# Mutating a Minibinder Against an HNH Endonuclease

The target is an HNH endonuclease, or possibly one domain of it, from a family of enzymes that cut nucleic acids.

Target sequence: MTAGREDETGGPISGGPIDFDRLAVIRERFATDDRFTEVNDQPSFAPERLVCQYDRRLYPDRVQSARLEIVWFESGDFSLHYHETHETGAFNHRWDRHPSGHNTRDHIHPGPEAPTPGDDTTHPTDWRDVLSMALSEIDDRQRGFWIR

Starting binder, 84 residues: MERFKLFFLYIDDDGIYLEEIEDVTASEAVELREYRYERYKAAGDPGYAEHVKETARRFAEYSAERSEDPEDAELFRRALERFR

Predicted structure:
């Protein structure tokens, strides 16, 4: 697929409405989480996503920054994108629930490059368990920097 | 004259993208939001059309309250009524 936008022949492709209430609840939960130094709606007046900045102290110096980006739709579809900026490159990993021509509705695009097609999977049904799963996997990666 | 950044979501086979459009005027921002609303409405995606309309309303409200340019503020106030 060469385009990240509307299909010219079949009309617009969309994820449906953003779940503003769900994002607000997630923001409130994460705002008090010590892993994050900032948790911001983007944009603030009508959030399309949350951007959660990880505390730099969780990472070695070669990892310049890390964040989790959260999009959630009223349908229950979502995208969680974990991104690290390195001195020479990046790490990208996504957990997705949405229709796809290449994958099942539940899938991941695994780090470090988040390739397409991704890997089919089954995510937890409950949104809190989805977030716990993603946070736990990120925690494991963070600890991996230090155990060696 | 004030410049704005807009956000629009898309889904394709590669994922969910947030399109950012920078350096638009107040008039362009309102026109782009109205165009997207009408297009999704015409395409029969009423859920997303209503989301686009609500986002446009919140944008106009937020911008009208914070605009330092009187012409832009008035434009946003008029836009707020259109997106009710």
């Amino acid at each position: 697929m060469t385009a990240g936008r509307e299909d010219e022949t079949g009309g617009p492709i969309s994820g449906g409405p953003i779940d503003f209430d769900r994002l607000a609840v997630i923001r409130e939960r994460f705002a008090t989480d010590d892993r994050f130094t900032e948790v911001n709606d983007q944009p603030s007046f009508a959030p399309e996503r949350l951007v959660c900045q990880y505390d730099r102290r969780l990472y070695p110096d070669r990892v310049q920054s890390a964040r989790l980006e959260i999009v959630w739709f009223e349908s229950g579809d979502f995208s969680l994108h974990y991104h690290e900026t390195h001195e020479t490159g990046a790490f990208n990993h996504r957990w997705d629930r949405h229709p796809s021509g290449h994958n099942t509705r539940d899938h991941i695009h695994p780090g470090p490059e988040a390739p397409t097609p991704g890997d089919d999977t089954t995510h937890p049904t409950d949104w809190r368990d989805v977030l716990s799963m993603a946070l736990s996997e990120i925690d494991d990666r963070q600890r991996g920097f230090w155990i060696r | 004259m004030e410049r704005f950044k807009l956000f629009f979501l898309y889904i394709d086979d590669d994922g969910i993208y947030l399109e950012e459009i920078e350096d638009v005027t107040a008039s362009e921002a309102v026109e782009l939001r109205e165009y997207r609303y009408e297009r999704y409405k015409a395409a029969g995606d009423p859920g997303y059309a209503e989301h686009v309309k609500e986002t446009a309303r919140r944008f106009a409200e937020y911008s009208a309250e914070r605009s330092e340019d009187p012409e832009d503020a008035e434009l946003f106030r008029r836009a707020l009524e259109r997106f009710r």

The site combines strands and loops. Target strands present Val71 and Phe73 beside the charged Glu48 and Arg49, and the binder's two strands lie against them. Target loops supply a glycine-rich stretch from Pro12 to Ile18, along with Phe45 and Ala46, and these meet the binder's helices.

All structures and outcomes described here are computed predictions, with no experiment behind them. Each mutant is made from and compared with the reference, meaning the best design so far. Mutations always refer to the binder.

## D12Y/R36N/Y62S

In the binder, Asp12 on strand 1 grazes target His98, Arg36 on helix 1 has no lasting contact, and Tyr62 on helix 2 rests against target Phe45. Carrying D12Y/R36N/Y62S, the binder is predicted to attach less firmly, so the starting design remains the reference.

The mutant cannot be placed reliably on the target. Losing the ring at position 62 is a plausible cause, but the three effects cannot be separated.

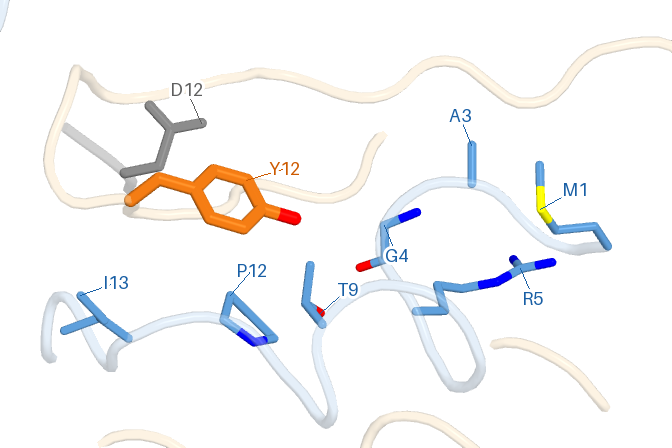
D12Y is shown with the old side chain in gray, the new one in orange, and target residues, including Arg5, Pro12 and Ile13, in blue. Throughout, dashed lines are the polar contacts of just the one model drawn; the text follows the consensus of the predictions, so the two can differ.

## Y17P/Y48N/Y62E

Binder Tyr17, on strand 2, has no regular target partner. On helix 2, Tyr48 lies over target Ser14 and Gly16, and Tyr62 meets target Phe45. The binder is changed by Y17P/Y48N/Y62E, and what follows is a large predicted impairment of binding.

No dependable bound arrangement emerges. Two aromatic contacts are removed, and proline lacks the backbone NH used in strand pairing, so both interface and fold may suffer.

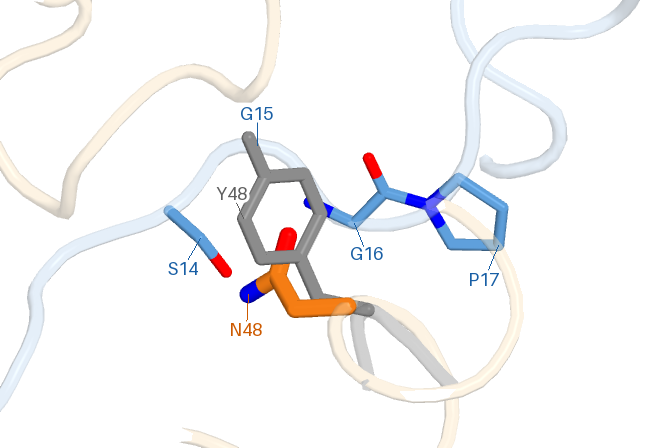
Y48N is overlaid on the reference complex beside target Ser14 through Pro17.

## I11T/I16M/R36E

Binder Ile11 and Ile16, one on each strand, both touch target Phe73 and His98. The first also reaches target Ile13 and Gly15, the second target Val71 and Ser79, while binder Arg36 has no stable partner. It seems from the prediction that the I11T/I16M/R36E mutant binds far less strongly than the reference.

Its contacts are uncertain. Threonine brings a hydroxyl into a largely nonpolar patch, and methionine is more flexible than isoleucine. Either could loosen the packing, and the charge reversal may also contribute.

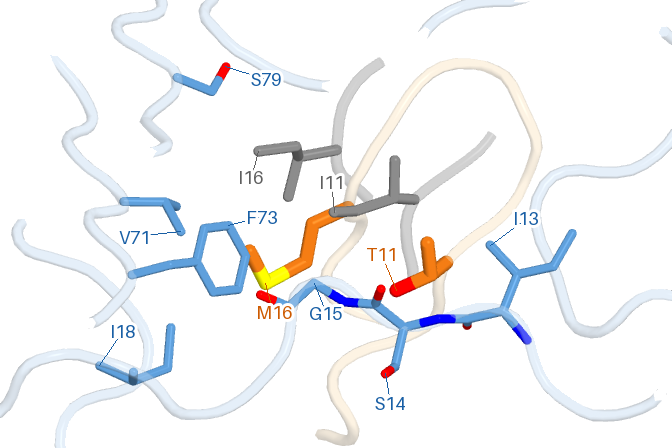
I11T and I16M are overlaid on the reference complex near target Ile13, Val71 and Phe73.

## L9F/R33M/F59Y

Binder Leu9, on strand 1, nestles among target Ile18, Glu48, Val71 and Phe73. Binder Arg33 on helix 1 brushes target Phe45, and Phe59 on helix 2 presses against it. If L9F/R33M/F59Y is made, the binder is expected to bind far worse.

There is no trustworthy placement to inspect. Two already packed side chains grow larger, which suggests crowding, though no single mutation can be blamed.

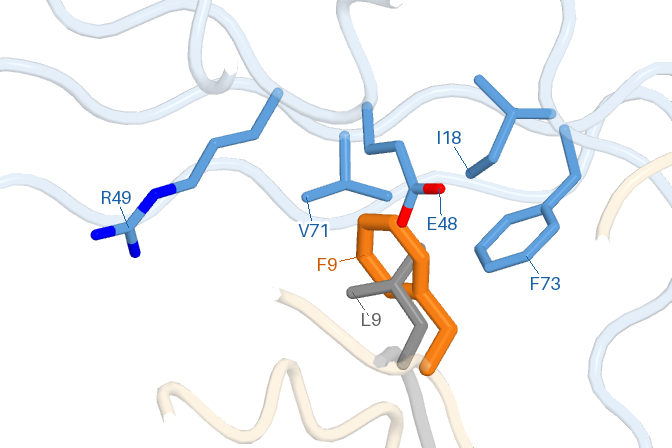
L9F is shown among target Ile18, Glu48, Arg49, Val71 and Phe73.

## S63F

Binder Ser63 sits on helix 2 without consistently touching the target. Carrying S63F, the binder is predicted to attach less firmly.

The bound geometry is unresolved, and contacts do not explain the loss. A bulky ring here might disturb the binder's own packing.

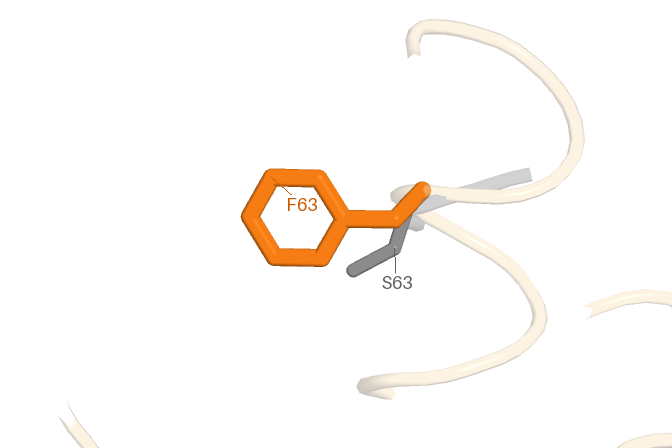
S63F is overlaid on the reference complex, with no target residue near enough to draw.

## T55H

Binder Thr55, on helix 2, fits against target Ala46. The binder is changed by T55H, and modelled binding is severely impaired.

The mutant finds no convincing position. The helix probably approaches the target too closely here to accommodate an imidazole ring.

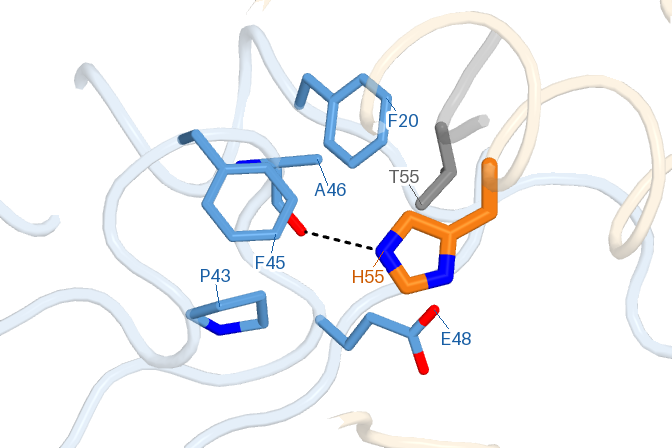
T55H is shown near target Phe20, Phe45, Ala46 and Glu48.

## Y62E

Here binder Tyr62, the helix 2 partner of target Phe45, is mutated alone. The Y62E mutant seems, as computed, to bind far less strongly than the reference.

New contacts cannot be assigned, but a carboxylate is likely a poor substitute for a ring against phenylalanine. This mutation alone could account for a loss like that of Y17P/Y48N/Y62E, without showing that the other two are harmless.

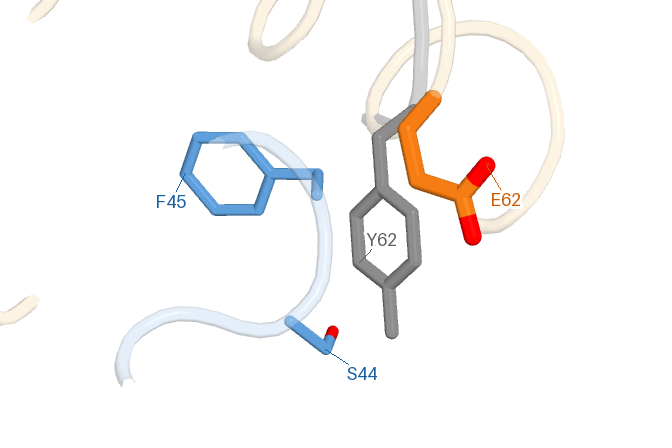
Y62E is overlaid on the reference complex beside target Ser44 and Phe45.

## Y48R

Binder Tyr48 covers target Ser14 and Gly16 from early in helix 2. If Y48R is made, the binder is expected to bind worse.

Where the arginine settles is unclear. A glycine-rich loop exposes its backbone, and a flat ring probably covers that surface better than a flexible, charged chain.

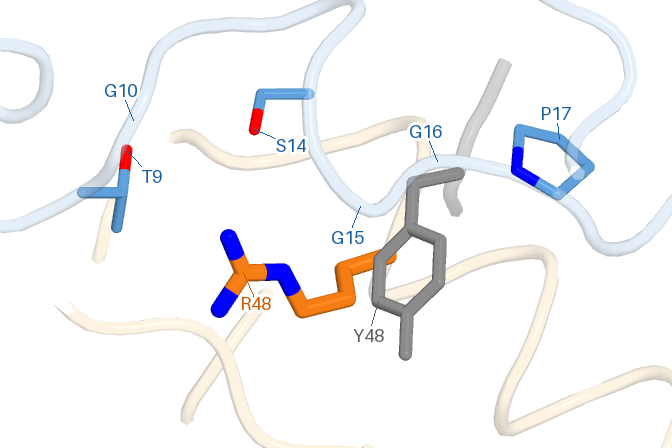
Y48R is shown beside the target loop containing Ser14, Gly16 and Pro17.

## L18F

Binder Leu18, on strand 2, leans on target Glu48 and Arg49. Carrying L18F, the binder is predicted to attach far more firmly, and this mutant becomes the reference.

Binder Phe18 keeps target Arg49 and reaches target Val71 in place of Glu48. Binder Phe7 gains contact with target Glu48 and Arg49, while binder Leu9 loses target Ile18 and binder Ile11 loses target His98. The ring plausibly fills spare room between the valine and the arginine, whose long side chain offers a good surface for aromatics.

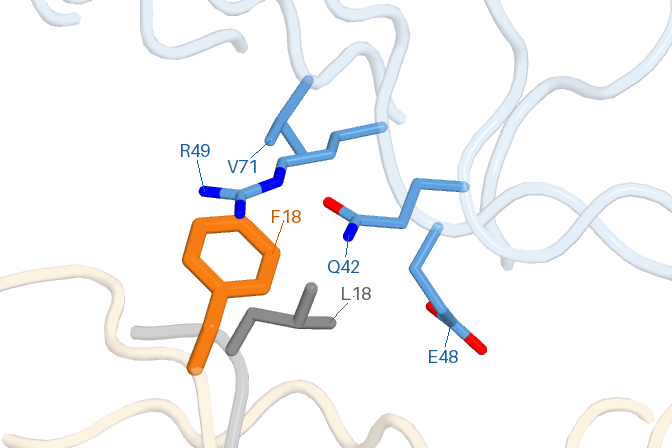
L18F is shown with target Gln42, Glu48, Arg49 and Val71.

## Y35Q

Binder Tyr35, on helix 1, makes no persistent target contact. The binder is changed by Y35Q, with essentially no net effect on predicted binding.

Glutamine does not engage the target either, which probably explains the tolerance. The mutation is not kept.

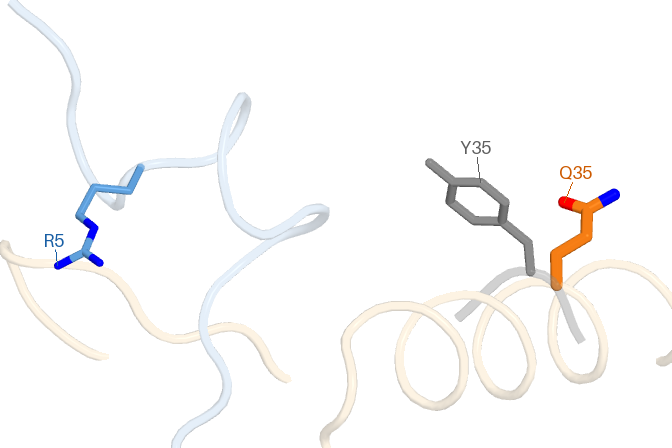
Y35Q is shown with target Arg5.

## H51N

Binder His51, on helix 2, sits against target Pro17, Ile18 and Phe20. It seems from the prediction that the H51N mutant binds far less strongly than the reference.

No well-defined complex results. Asparagine can still form hydrogen bonds, so the likelier deficit is the ring's reach and surface against these nonpolar residues.

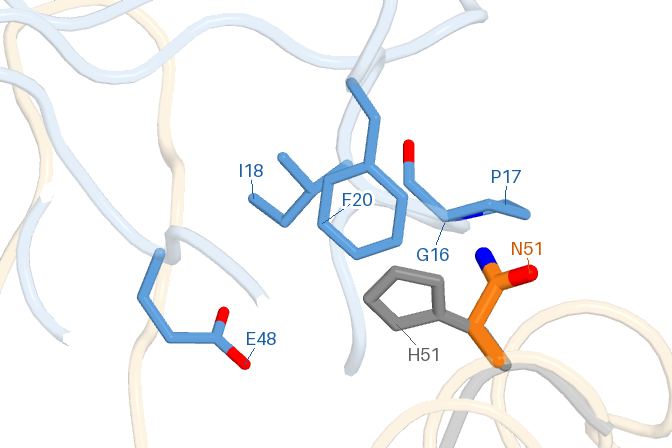
H51N is overlaid on the reference complex near target Pro17, Ile18, Phe20 and Glu48.

## I11V/P46L/Y62H

In the reference, binder Ile11 touches target Ser14 and Phe73, binder Pro46 begins helix 2 without a target partner, and binder Tyr62 meets target Phe45. If I11V/P46L/Y62H is made, the binder is expected to bind far better. All three mutations join L18F in the new reference.

Binder Val11 retains only target Ser14, binder Leu46 stays unengaged, and binder His62 still lies against target Phe45. Elsewhere, binder Phe18, Arg39 and Tyr40 gain contacts with target Glu48, Pro12 and Ser14, respectively, while binder Phe7 and Leu9 lose target Pro43 and Glu48.

Histidine preserves a ring where serine and glutamate do not, and valine stays nonpolar where threonine does not. The binder may settle more snugly as a result, but the credit belongs to the set.

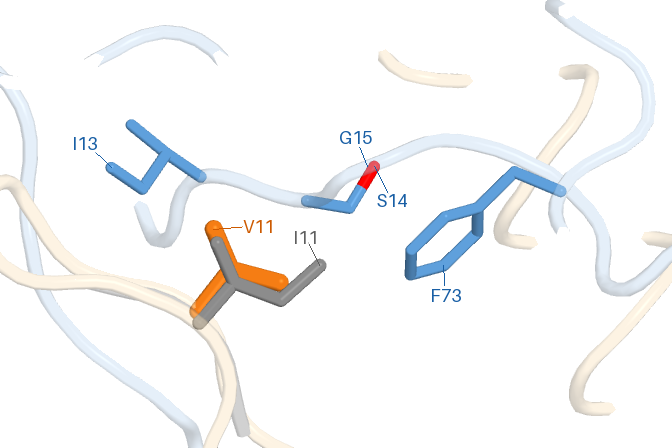
I11V is shown with target Ile13, Ser14, Gly15 and Phe73.

## Y10S/R39V/D45S

Binder Tyr10, on strand 1, lies against target Thr2 and Gly4. Binder Arg39, on helix 1, forms a salt bridge with target Glu6 and touches target Pro12, and the binder's loop residue Asp45 hydrogen-bonds to target Ser14. Carrying Y10S/R39V/D45S, the binder is predicted to attach far less firmly.

None of the replacements holds a contact, and the binder shifts on the target. The shorter side chains presumably cannot reach the former partners.

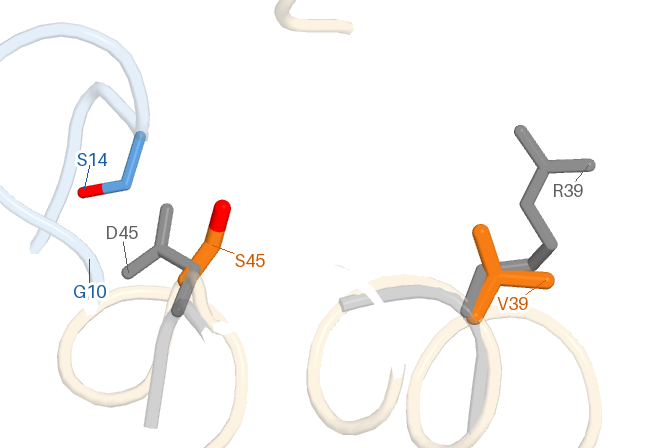
R39V and D45S are shown near target Gly10 and Ser14, with the reference binder overlaid on the mutant's position.

## Y10S/D13K/R39I

Binder Tyr10 and Arg39, which contact the target's N-terminal stretch, now change together with binder Asp13, a loop residue whose backbone hydrogen-bonds to that of target Gly101. What follows from Y10S/D13K/R39I is a predicted impairment of binding.

Binder Ser10 and Ile39 disengage, and binder Lys13 only skims target Ile13 and Pro99 through Gly101. The binder shifts, losing the hydrogen bond from its Asp14 to target His102 but gaining one from its His51 to target Glu48. Both Y10S mutants also remove Arg39, suggesting that at least one of these two binder residues matters.

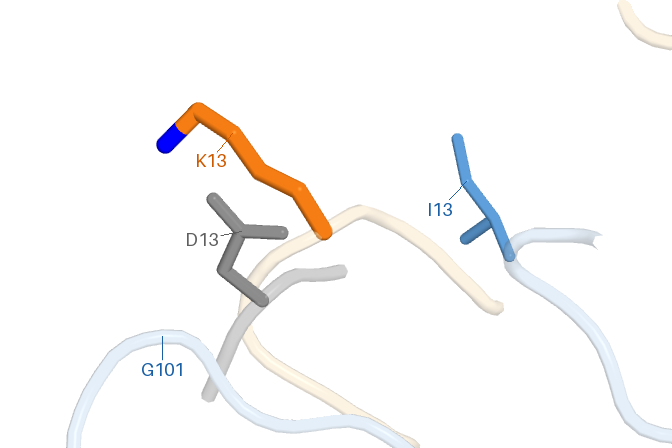
D13K is shown with target Ile13 and Gly101.

## I21H

Binder Ile21, on strand 2, has no sustained contact with the target. The I21H mutant seems, as modelled, to bind about as strongly as the reference, and it is not carried forward.

The histidine also finds no partner. Binder Leu9 regains target Glu48, apparently to little effect.

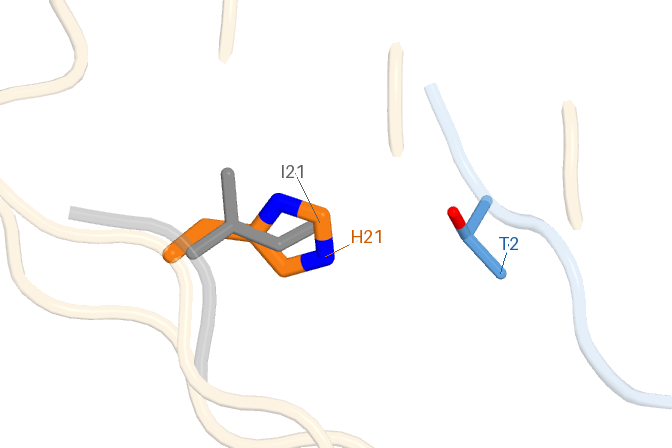
I21H is shown with target Thr2.

## Y40S/Y48W/R58M

Binder Tyr40, on helix 1, touches target Pro12 and Ser14, and binder Tyr48 covers target Ser14, Gly16 and Pro17. Binder Arg58, on helix 2, lies along target Phe20, Phe45 and Ala46 and hydrogen-bonds to the Phe45 backbone. If Y40S/Y48W/R58M is made, the binder is expected to bind far worse.

Binder Ser40 loses contact, and binder Trp48 only grazes target Ser14, Gly16 and Phe73. Binder Met58 preserves the packing but not the hydrogen bond. Poorer coverage of the loop and the missing bond probably contribute, in unknown proportions.

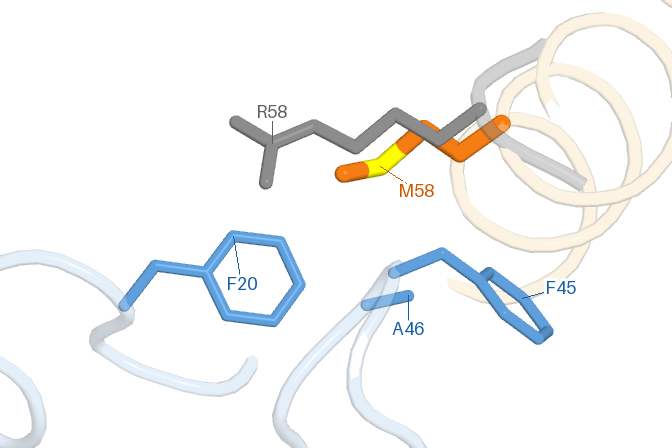
R58M is shown with target Phe20, Phe45 and Ala46.

## The resulting design: I11V/L18F/P46L/Y62H

The best design overall carries I11V/L18F/P46L/Y62H. It has a confidently modelled interface and is predicted to bind far better than the starting binder.

Final sequence: MERFKLFFLYVDDDGIYFEEIEDVTASEAVELREYRYERYKAAGDLGYAEHVKETARRFAEHSAERSEDPEDAELFRRALERFR

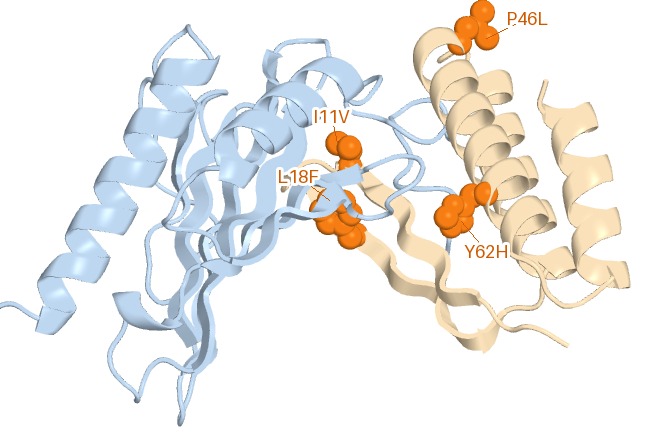
The whole final complex is shown with the target in pale blue, the binder in pale orange, and the side chains of I11V/L18F/P46L/Y62H as orange spheres.

## What this target wants from a binder

On the binder's strands, the predictions favor phenylalanine at 18, against target Arg49 and Val71, the only gain traced to a single mutation. Evidence from combined mutations supports branched, nonpolar side chains at 9, 11 and 16.

On helix 2, they favor tyrosine at 48 over the target's glycine-rich loop, histidine at 51 against target Pro17, Ile18 and Phe20, a compact residue at 55 opposite target Ala46, and a ring at 62 against target Phe45. Grouped mutations suggest, less directly, keeping binder Tyr10, Arg39, Tyr40, Asp45, Arg58 and Phe59 for their aromatic packing, salt bridge and hydrogen bonds.

The predictions disfavor replacing interface rings with charged or small polar side chains, and adding bulk at binder position 55 or 63. Positions away from the interface can be tolerant, as 21 and 35 are, but position 63 shows that lacking a target contact does not make a residue free to change.